# Antibody Fv designs against a Nitrospinota GIY-YIG domain protein

The starting design is an antibody Fv that sits on the C-terminal end of a GIY-YIG domain-containing protein from a Nitrospinota bacterium.

Target sequence: MTDSGLYAIVLSLSRPKRVKVGKRGVSDFEKGTYIYIGSGRRNLSKRIARHKRSEKTFRWHIDYFRNHCRWVGALVYTDIVDECELAMRIEKAISGARHHKRFGASDCRCKGHLVFTGVTAEAAMRMIEYKI

Starting design: VH: EVQLQESGPSLVKPSQTLSLTCSVTGDSVSKGSWSWIRKFPGNKLEYMGYISSSEFTLYHPSLKSRISITRDTSKNQYYLQLNSVTTEDTATYYCASNKLDVWGAGTTVTVSS VL: DIVLTQSPATLSVTPGDSVSLSCRASQSVDNDLHWYQQKSHESPRLLIKYASTLESGIPSRFSGSGSGTDFTLSINSVETEDFGMYFCQQFKSALITFGGGTKLEIK

A model of the two together, with the target as the first chain:
Amino acid sequence: MTDSGLYAIVLSLSRPKRVKVGKRGVSDFEKGTYIYIGSGRRNLSKRIARHKRSEKTFRWHIDYFRNHCRWVGALVYTDIVDECELAMRIEKAISGARHHKRFGASDCRCKGHLVFTGVTAEAAMRMIEYKI
Amino acid sequence: EVQLQESGPSLVKPSQTLSLTCSVTGDSVSKGSWSWIRKFPGNKLEYMGYISSSEFTLYHPSLKSRISITRDTSKNQYYLQLNSVTTEDTATYYCASNKLDVWGAGTTVTVSS
Amino acid sequence: DIVLTQSPATLSVTPGDSVSLSCRASQSVDNDLHWYQQKSHESPRLLIKYASTLESGIPSRFSGSGSGTDFTLSINSVETEDFGMYFCQQFKSALITFGGGTKLEIK
């Protein structure tokens, strides 16, 4: 039972959206591609499946944003153990930005776990798969 | 050790569909991402596109109206289909791993009447 | 498209010579550039990753340098097995492109 590791879910937002994200309040999200980084210890597959579902009890920052987006895919990493490292590497790989500071980062001190890019989701996924 | 081998026709007539197979050994086609590249006479290389482990595809813009890349996990193969070929499609076709570090031997396809 | 321009198109040398091959990008690709060798009747072979990192199994006489738009592949003391085509390849963007190649041939 090795259903553990990091994941990167790839979402596409087709129009700018103003979204209330739990206690963070209202944030403006640009049209583009978003990559959300997270982890699972024994429930990685279930956690990815939960992020894909539209219907769920909201628990995390990403839950408030997810349903405004088209689901594109998910990537899994077993050789990288640090979510912050993966977020930084993805940001560099796609020349992205972490506009929503500390998004999904309650357990760490990094800039956040939501990476934005203006390139298409297809291009972003290609660049991530090539470089990481 | 991952190995890739192209197979398919060496001669195709104009307006027909070019279909090539890449057989993968030493890894599962479902766990990787896989590319097609071609080299024209005169040594010009063109990246044609790829299929991701999620079956998402990305194609060269000049080809996107007539190219299809697919896979069959039961046969551990992935495929190139290029519709409506012309003599300009004469090239050596390569399959390759995602990071382009492992390449097949290549197969030369001539498009001629 | 990011265009990669390689020069010279052909470089004629004697074994033992040291040479440099140029690759220039139409816009910055940072260090997202690889070098390949292709000998006659063979598939391309990855030599240098990320502008300067030697691929495992490649002889140390090969080295790469540069970043941004200007890149150089150097071969210190060319050997007879080094003759063939050399291509640069960028992956800064999702659309991978290759340079036109430099042919390294015996003088």

All structures and outcomes here are computed, so every statement about binding is a prediction, not a measurement. Numbering runs sequentially along each chain. Binder residues are marked VH or VL, and unmarked residues belong to the target.

The Fv mainly grips the target's last helix. VH Y47 and VH N98 hydrogen-bond to R126, while VH S33 and VH Y50 bond to E129. Y130 lies between the two chains, held by VH K99, VL Q89, VL F91 and VL I96. The light chain also covers K131.

## 1. VH S52T/L58I and VL Y50M

In CDR-H2, VH S52 grazes E129 and VH L58 packs against E122. In CDR-L2, VL Y50 lightly touches K131. The predicted effect of swapping all three is strongly negative, and the starting design stays.

The complex cannot be modelled with confidence, so there are no new contacts to interpret and no single swap can be blamed.

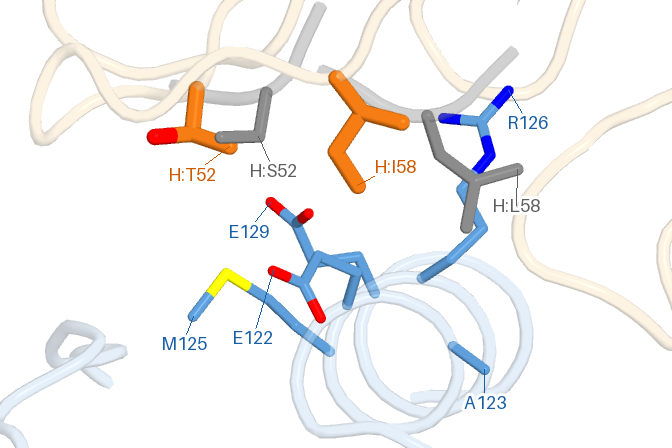
VH L58I and S52T near target E122, M125, R126 and E129, with old side chains in gray, new ones in orange and target residues in blue. In every panel, a dashed line is a polar contact in that particular model; only those that persist from model to model count as bonds in the text.

## 2. VH S53T

VH S53, in CDR-H2, makes only faint contact with E129. Threonine here is predicted to be neutral and is not kept.

VH T53 hydrogen-bonds to E129 through both backbone and side chain, but VH S33 loses its bond to that residue. The glutamate appears to trade partners with little net gain.

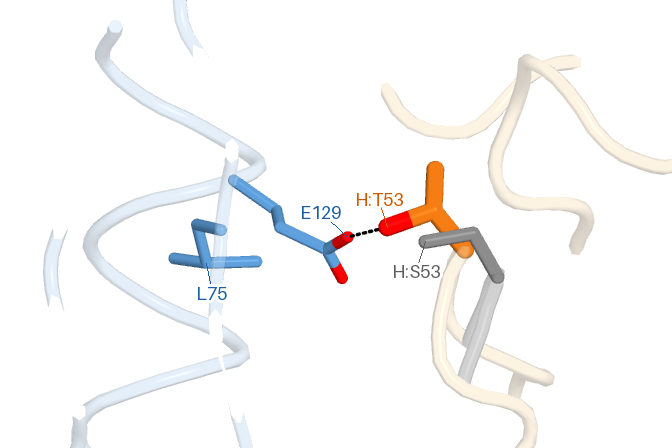
VH S53T with target L75 and E129.

## 3. VL I96V

VL I96 in CDR-L3 packs against Y130. Shortening it to valine makes no appreciable difference to the prediction, so isoleucine stays.

The valine only brushes R126 and Y130, while VH L100 now packs on the tyrosine ring. That contact may make up for the missing methyl group.

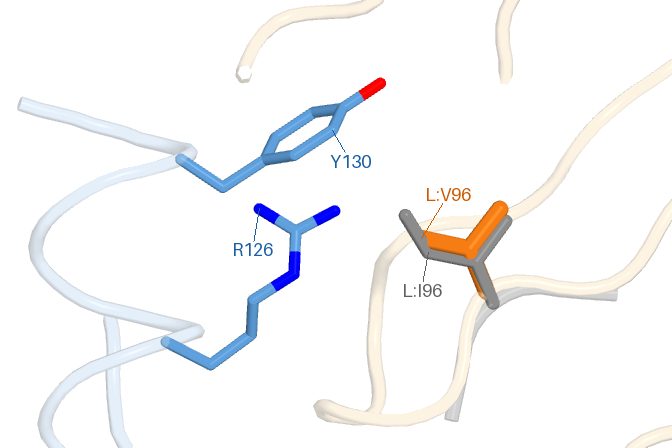
VL I96V with target R126 and Y130.

## 4. VL D32Y

VL D32 in CDR-L1 forms a salt bridge with K131. With tyrosine in its place, the predicted effect is positive, and this becomes the best design so far.

VL Y32 packs against K131, and VL K92 loses its hydrogen bond to S95. Lysine has a long hydrocarbon stem, and covering it with a ring may be worth more than a salt bridge that competes with water.

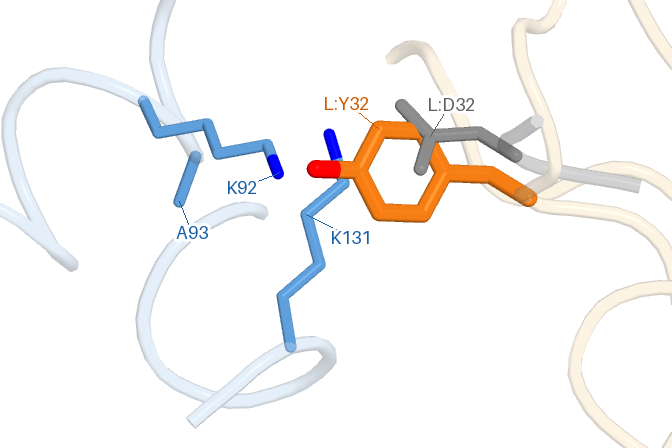
VL D32Y with target K92, A93 and K131.

## 5. VH Y50F/S54A and VL F91I

In CDR-H2, VH Y50 packs on R126 and bonds to E129, while VH S54 skims G73, A74 and M125. VL F91 in CDR-L3 lies against Y130 and K131. Together the swaps have a negative predicted effect and are dropped.

VH F50 still packs on R126 but has no hydroxyl for E129, and VH A54 barely reaches V72 and M125. VL I91 keeps Y130 and bonds to K131 through its backbone, but no longer packs on the lysine. Either loss could matter, and this design cannot separate them.

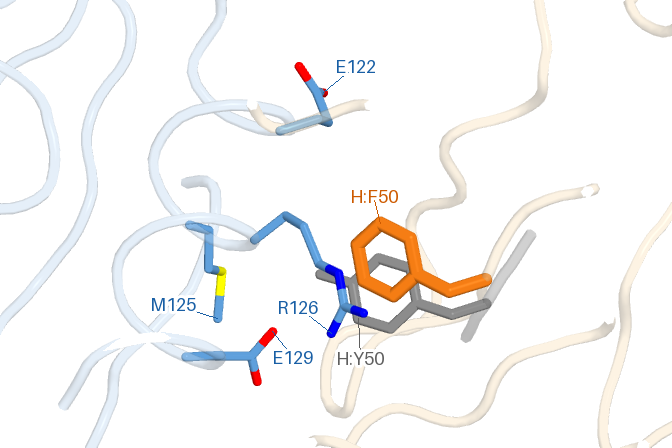
VH Y50F with target E122, M125, R126 and E129.

## 6. VH K99W

VH K99 in CDR-H3 packs on Y130, bonds to it through the backbone, and hydrogen-bonds to the backbone of I132. Tryptophan has a strongly negative predicted effect, so lysine remains.

VH W99 keeps the Y130 contacts and adds a bond to that residue's backbone, but the link to I132 is gone. A flexible, positively charged side chain probably suits the end of the target chain better than a rigid, bulky ring.

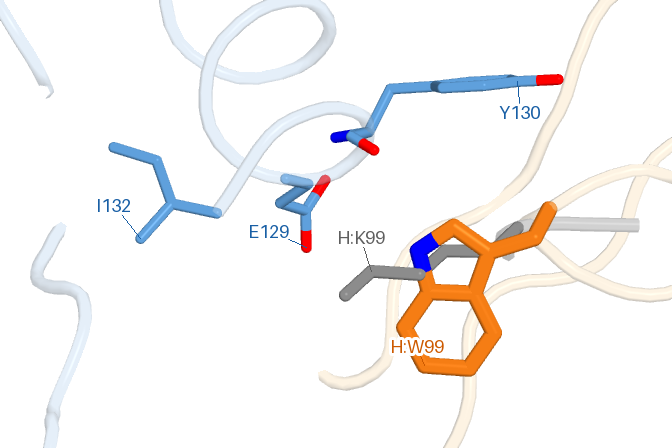
VH K99W with target E129, Y130 and I132.

## 7. VH Y50N

This swap puts a small amide in place of the VH tyrosine that contacts R126 and E129. The prediction is essentially unchanged, and tyrosine is retained.

VH N50 still packs on R126. Both this position and VH S33 stop bonding to E129, and VH S53 takes over. The tyrosine's bond therefore looks replaceable, which cautions against blaming design 5 on its loss alone.

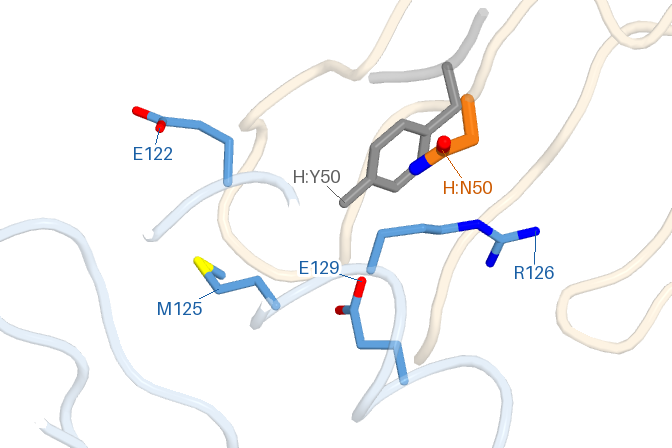
VH Y50N with target E122, M125, R126 and E129.

## 8. VH F56I

VH F56 in CDR-H2 rests against E122. Isoleucine gives a positive predicted effect and joins VL D32Y in the best design so far.

VH I56 keeps E122 and also packs on V72 and M125. A compact, branched side chain seems to fit the nonpolar patch between target strand and helix better than a flat ring does.

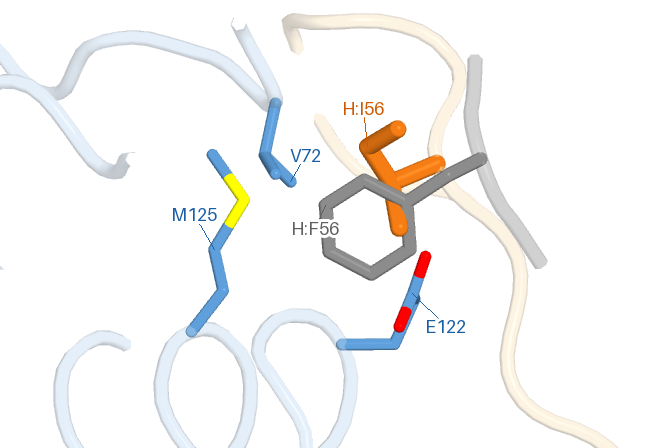
VH F56I with target V72, E122 and M125.

## 9. VH S33A

VH S33 in CDR-H1 hydrogen-bonds to E129. Removing its hydroxyl is neutral in the prediction, and the swap is not adopted here.

The alanine hardly touches E129, but VH S53 now bonds to it through backbone and side chain. VH Y50 gains a bond to the R126 backbone, while VH N98 loses its backbone bond to R126. Again, the polar network seems to rearrange at little cost.

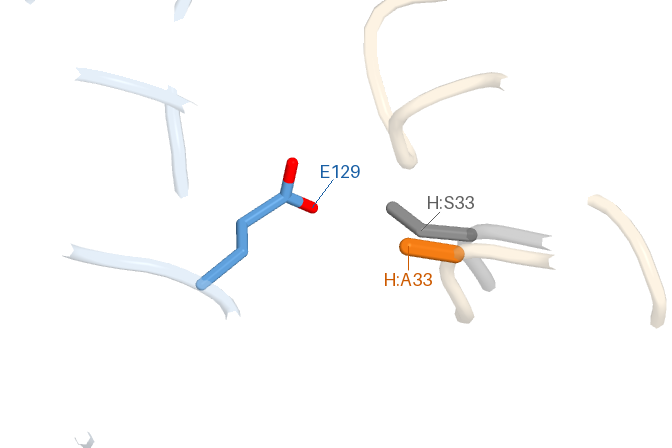
VH S33A with target E129.

## 10. VH S33A/S54V and VL S93T

VH S33 bonds to E129, VH S54 lies loosely by G73, A74 and M125, and VL S93 in CDR-L3 grazes M127. For this combination the predicted effect is positive, and all three swaps are carried forward.

VH V54 packs on M125, whereas VH A33 and VL T93 make only light contact. VH Y50 and VH S53 gain the same bonds as in design 9. Since VH S33A alone is neutral, the nonpolar contact with methionine is a plausible source of the gain, though no design isolates it.

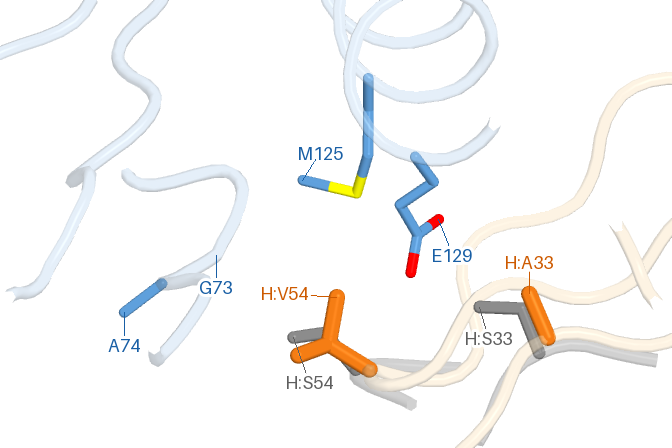
VH S54V and S33A with target G73, A74, M125 and E129.

## 11. VL I96Y

Here a tyrosine replaces the VL isoleucine that packs on Y130. The predicted effect is strongly negative, and design 10 remains the best so far.

VL Y96 packs on R126 and Y130 and bonds to R126. New hydrogen bonds also link VH S35 to R126 and VL H34 to Y130. However, packing is lost between VH L58 and E122, VH N98 and E129, and VL A94 and M127. With valine tolerated here, the ring is probably too large and shifts the helix in its seat.

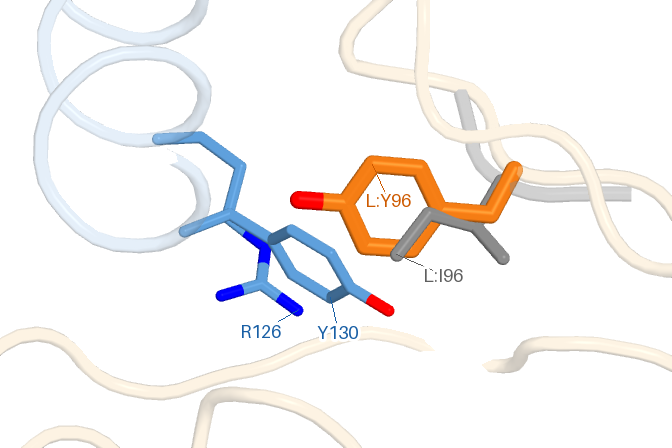
VL I96Y with target R126 and Y130.

## 12. VL L95Q

VL L95 in CDR-L3 has no consistent contact with the target. Changing it to glutamine has a positive predicted effect, giving a new best design so far.

The glutamine makes no steady contact either. Elsewhere, VL Y50 gains a bond to the K131 backbone, while VH L58 stops packing on E122 and VL A94 on M127. These contacts do not clearly explain the gain, which may come indirectly from loop shape.

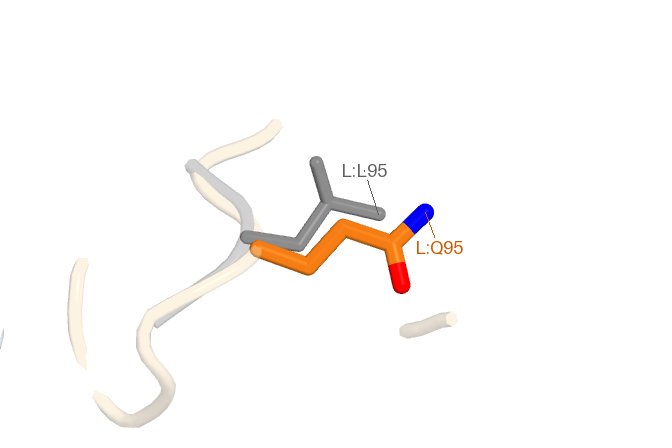
VL L95Q, with no target residue close enough to draw.

## 13. VH L58N

VH L58 now packs on R126. Asparagine comes out neutral in the prediction and is not taken up.

VH N58 packs on E122 instead. VH N98 loses its packing on E129, and VH K99 its bond to I132. Leucine seems dispensable here, and the lost I132 bond alone is unlikely to explain design 6.

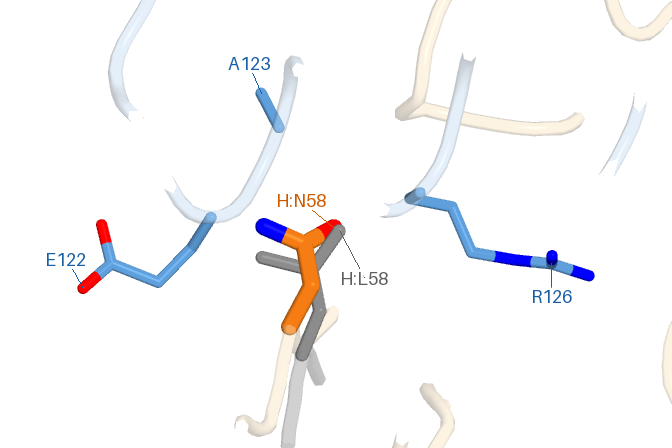
VH L58N with target E122, A123 and R126.

## 14. VH S52F

VH S52 lightly touches M125 and E129. With phenylalanine, the predicted effect is negative, so serine stays.

The ring packs on L75, M125 and E129, and VH N98 gains a bond to E129. But VH Y50 gives up its bonds to E129 and the R126 backbone for one to the E122 backbone, and VH S53 loses its backbone bond to E129. The added bulk probably disturbs the loop's fit.

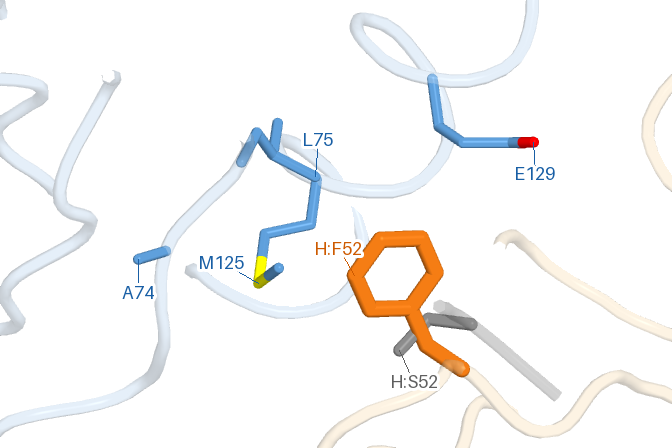
VH S52F with target A74, L75, M125 and E129.

## The best design and what the target wants

Design 12 is the best overall, carrying VH S33A/S54V/F56I and VL D32Y/S93T/L95Q. Its interface is confidently modelled, and its predicted binding is far better than that of the start.

Final design: VH: EVQLQESGPSLVKPSQTLSLTCSVTGDSVSKGAWSWIRKFPGNKLEYMGYISSVEITLYHPSLKSRISITRDTSKNQYYLQLNSVTTEDTATYYCASNKLDVWGAGTTVTVSS VL: DIVLTQSPATLSVTPGDSVSLSCRASQSVDNYLHWYQQKSHESPRLLIKYASTLESGIPSRFSGSGSGTDFTLSINSVETEDFGMYFCQQFKTAQITFGGGTKLEIK

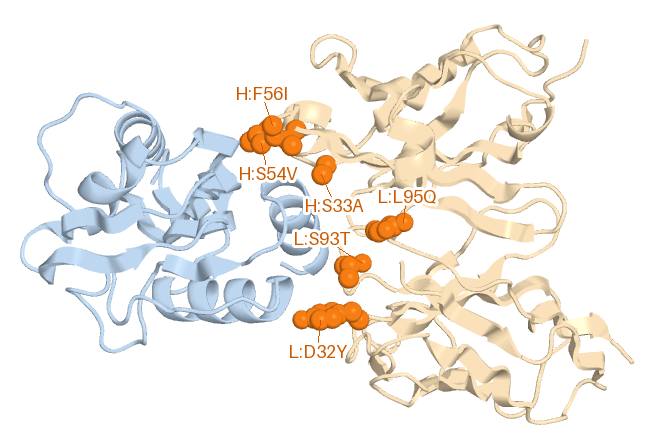
The whole final complex, with the target in pale blue, the binder in pale orange and side chains that differ from the start as orange spheres.

The predictions favor a close fit around R126, E129, Y130 and K131. R126 and E129 take polar partners, supplied by VH Y47, Y50, S53 and N98, although the donors to E129 can vary. Y130 sits among VH K99, VH L100, VL H34, VL F91 and VL I96, and hydrogen-bonds to VL Q89.

At the edges, the predictions favor tyrosine over aspartate at VL 32 against K131. They also favor branched nonpolar side chains beside M125: isoleucine at VH 56 and, less certainly, valine at VH 54. Glutamine is preferred to leucine at VL 95, without a clear structural reason.

The swaps to avoid are large aromatics at VH 52, VH 99 and VL 96, where the predictions prefer serine, lysine and a modest aliphatic residue respectively. Each of those rings makes new contacts, yet each lowers predicted binding.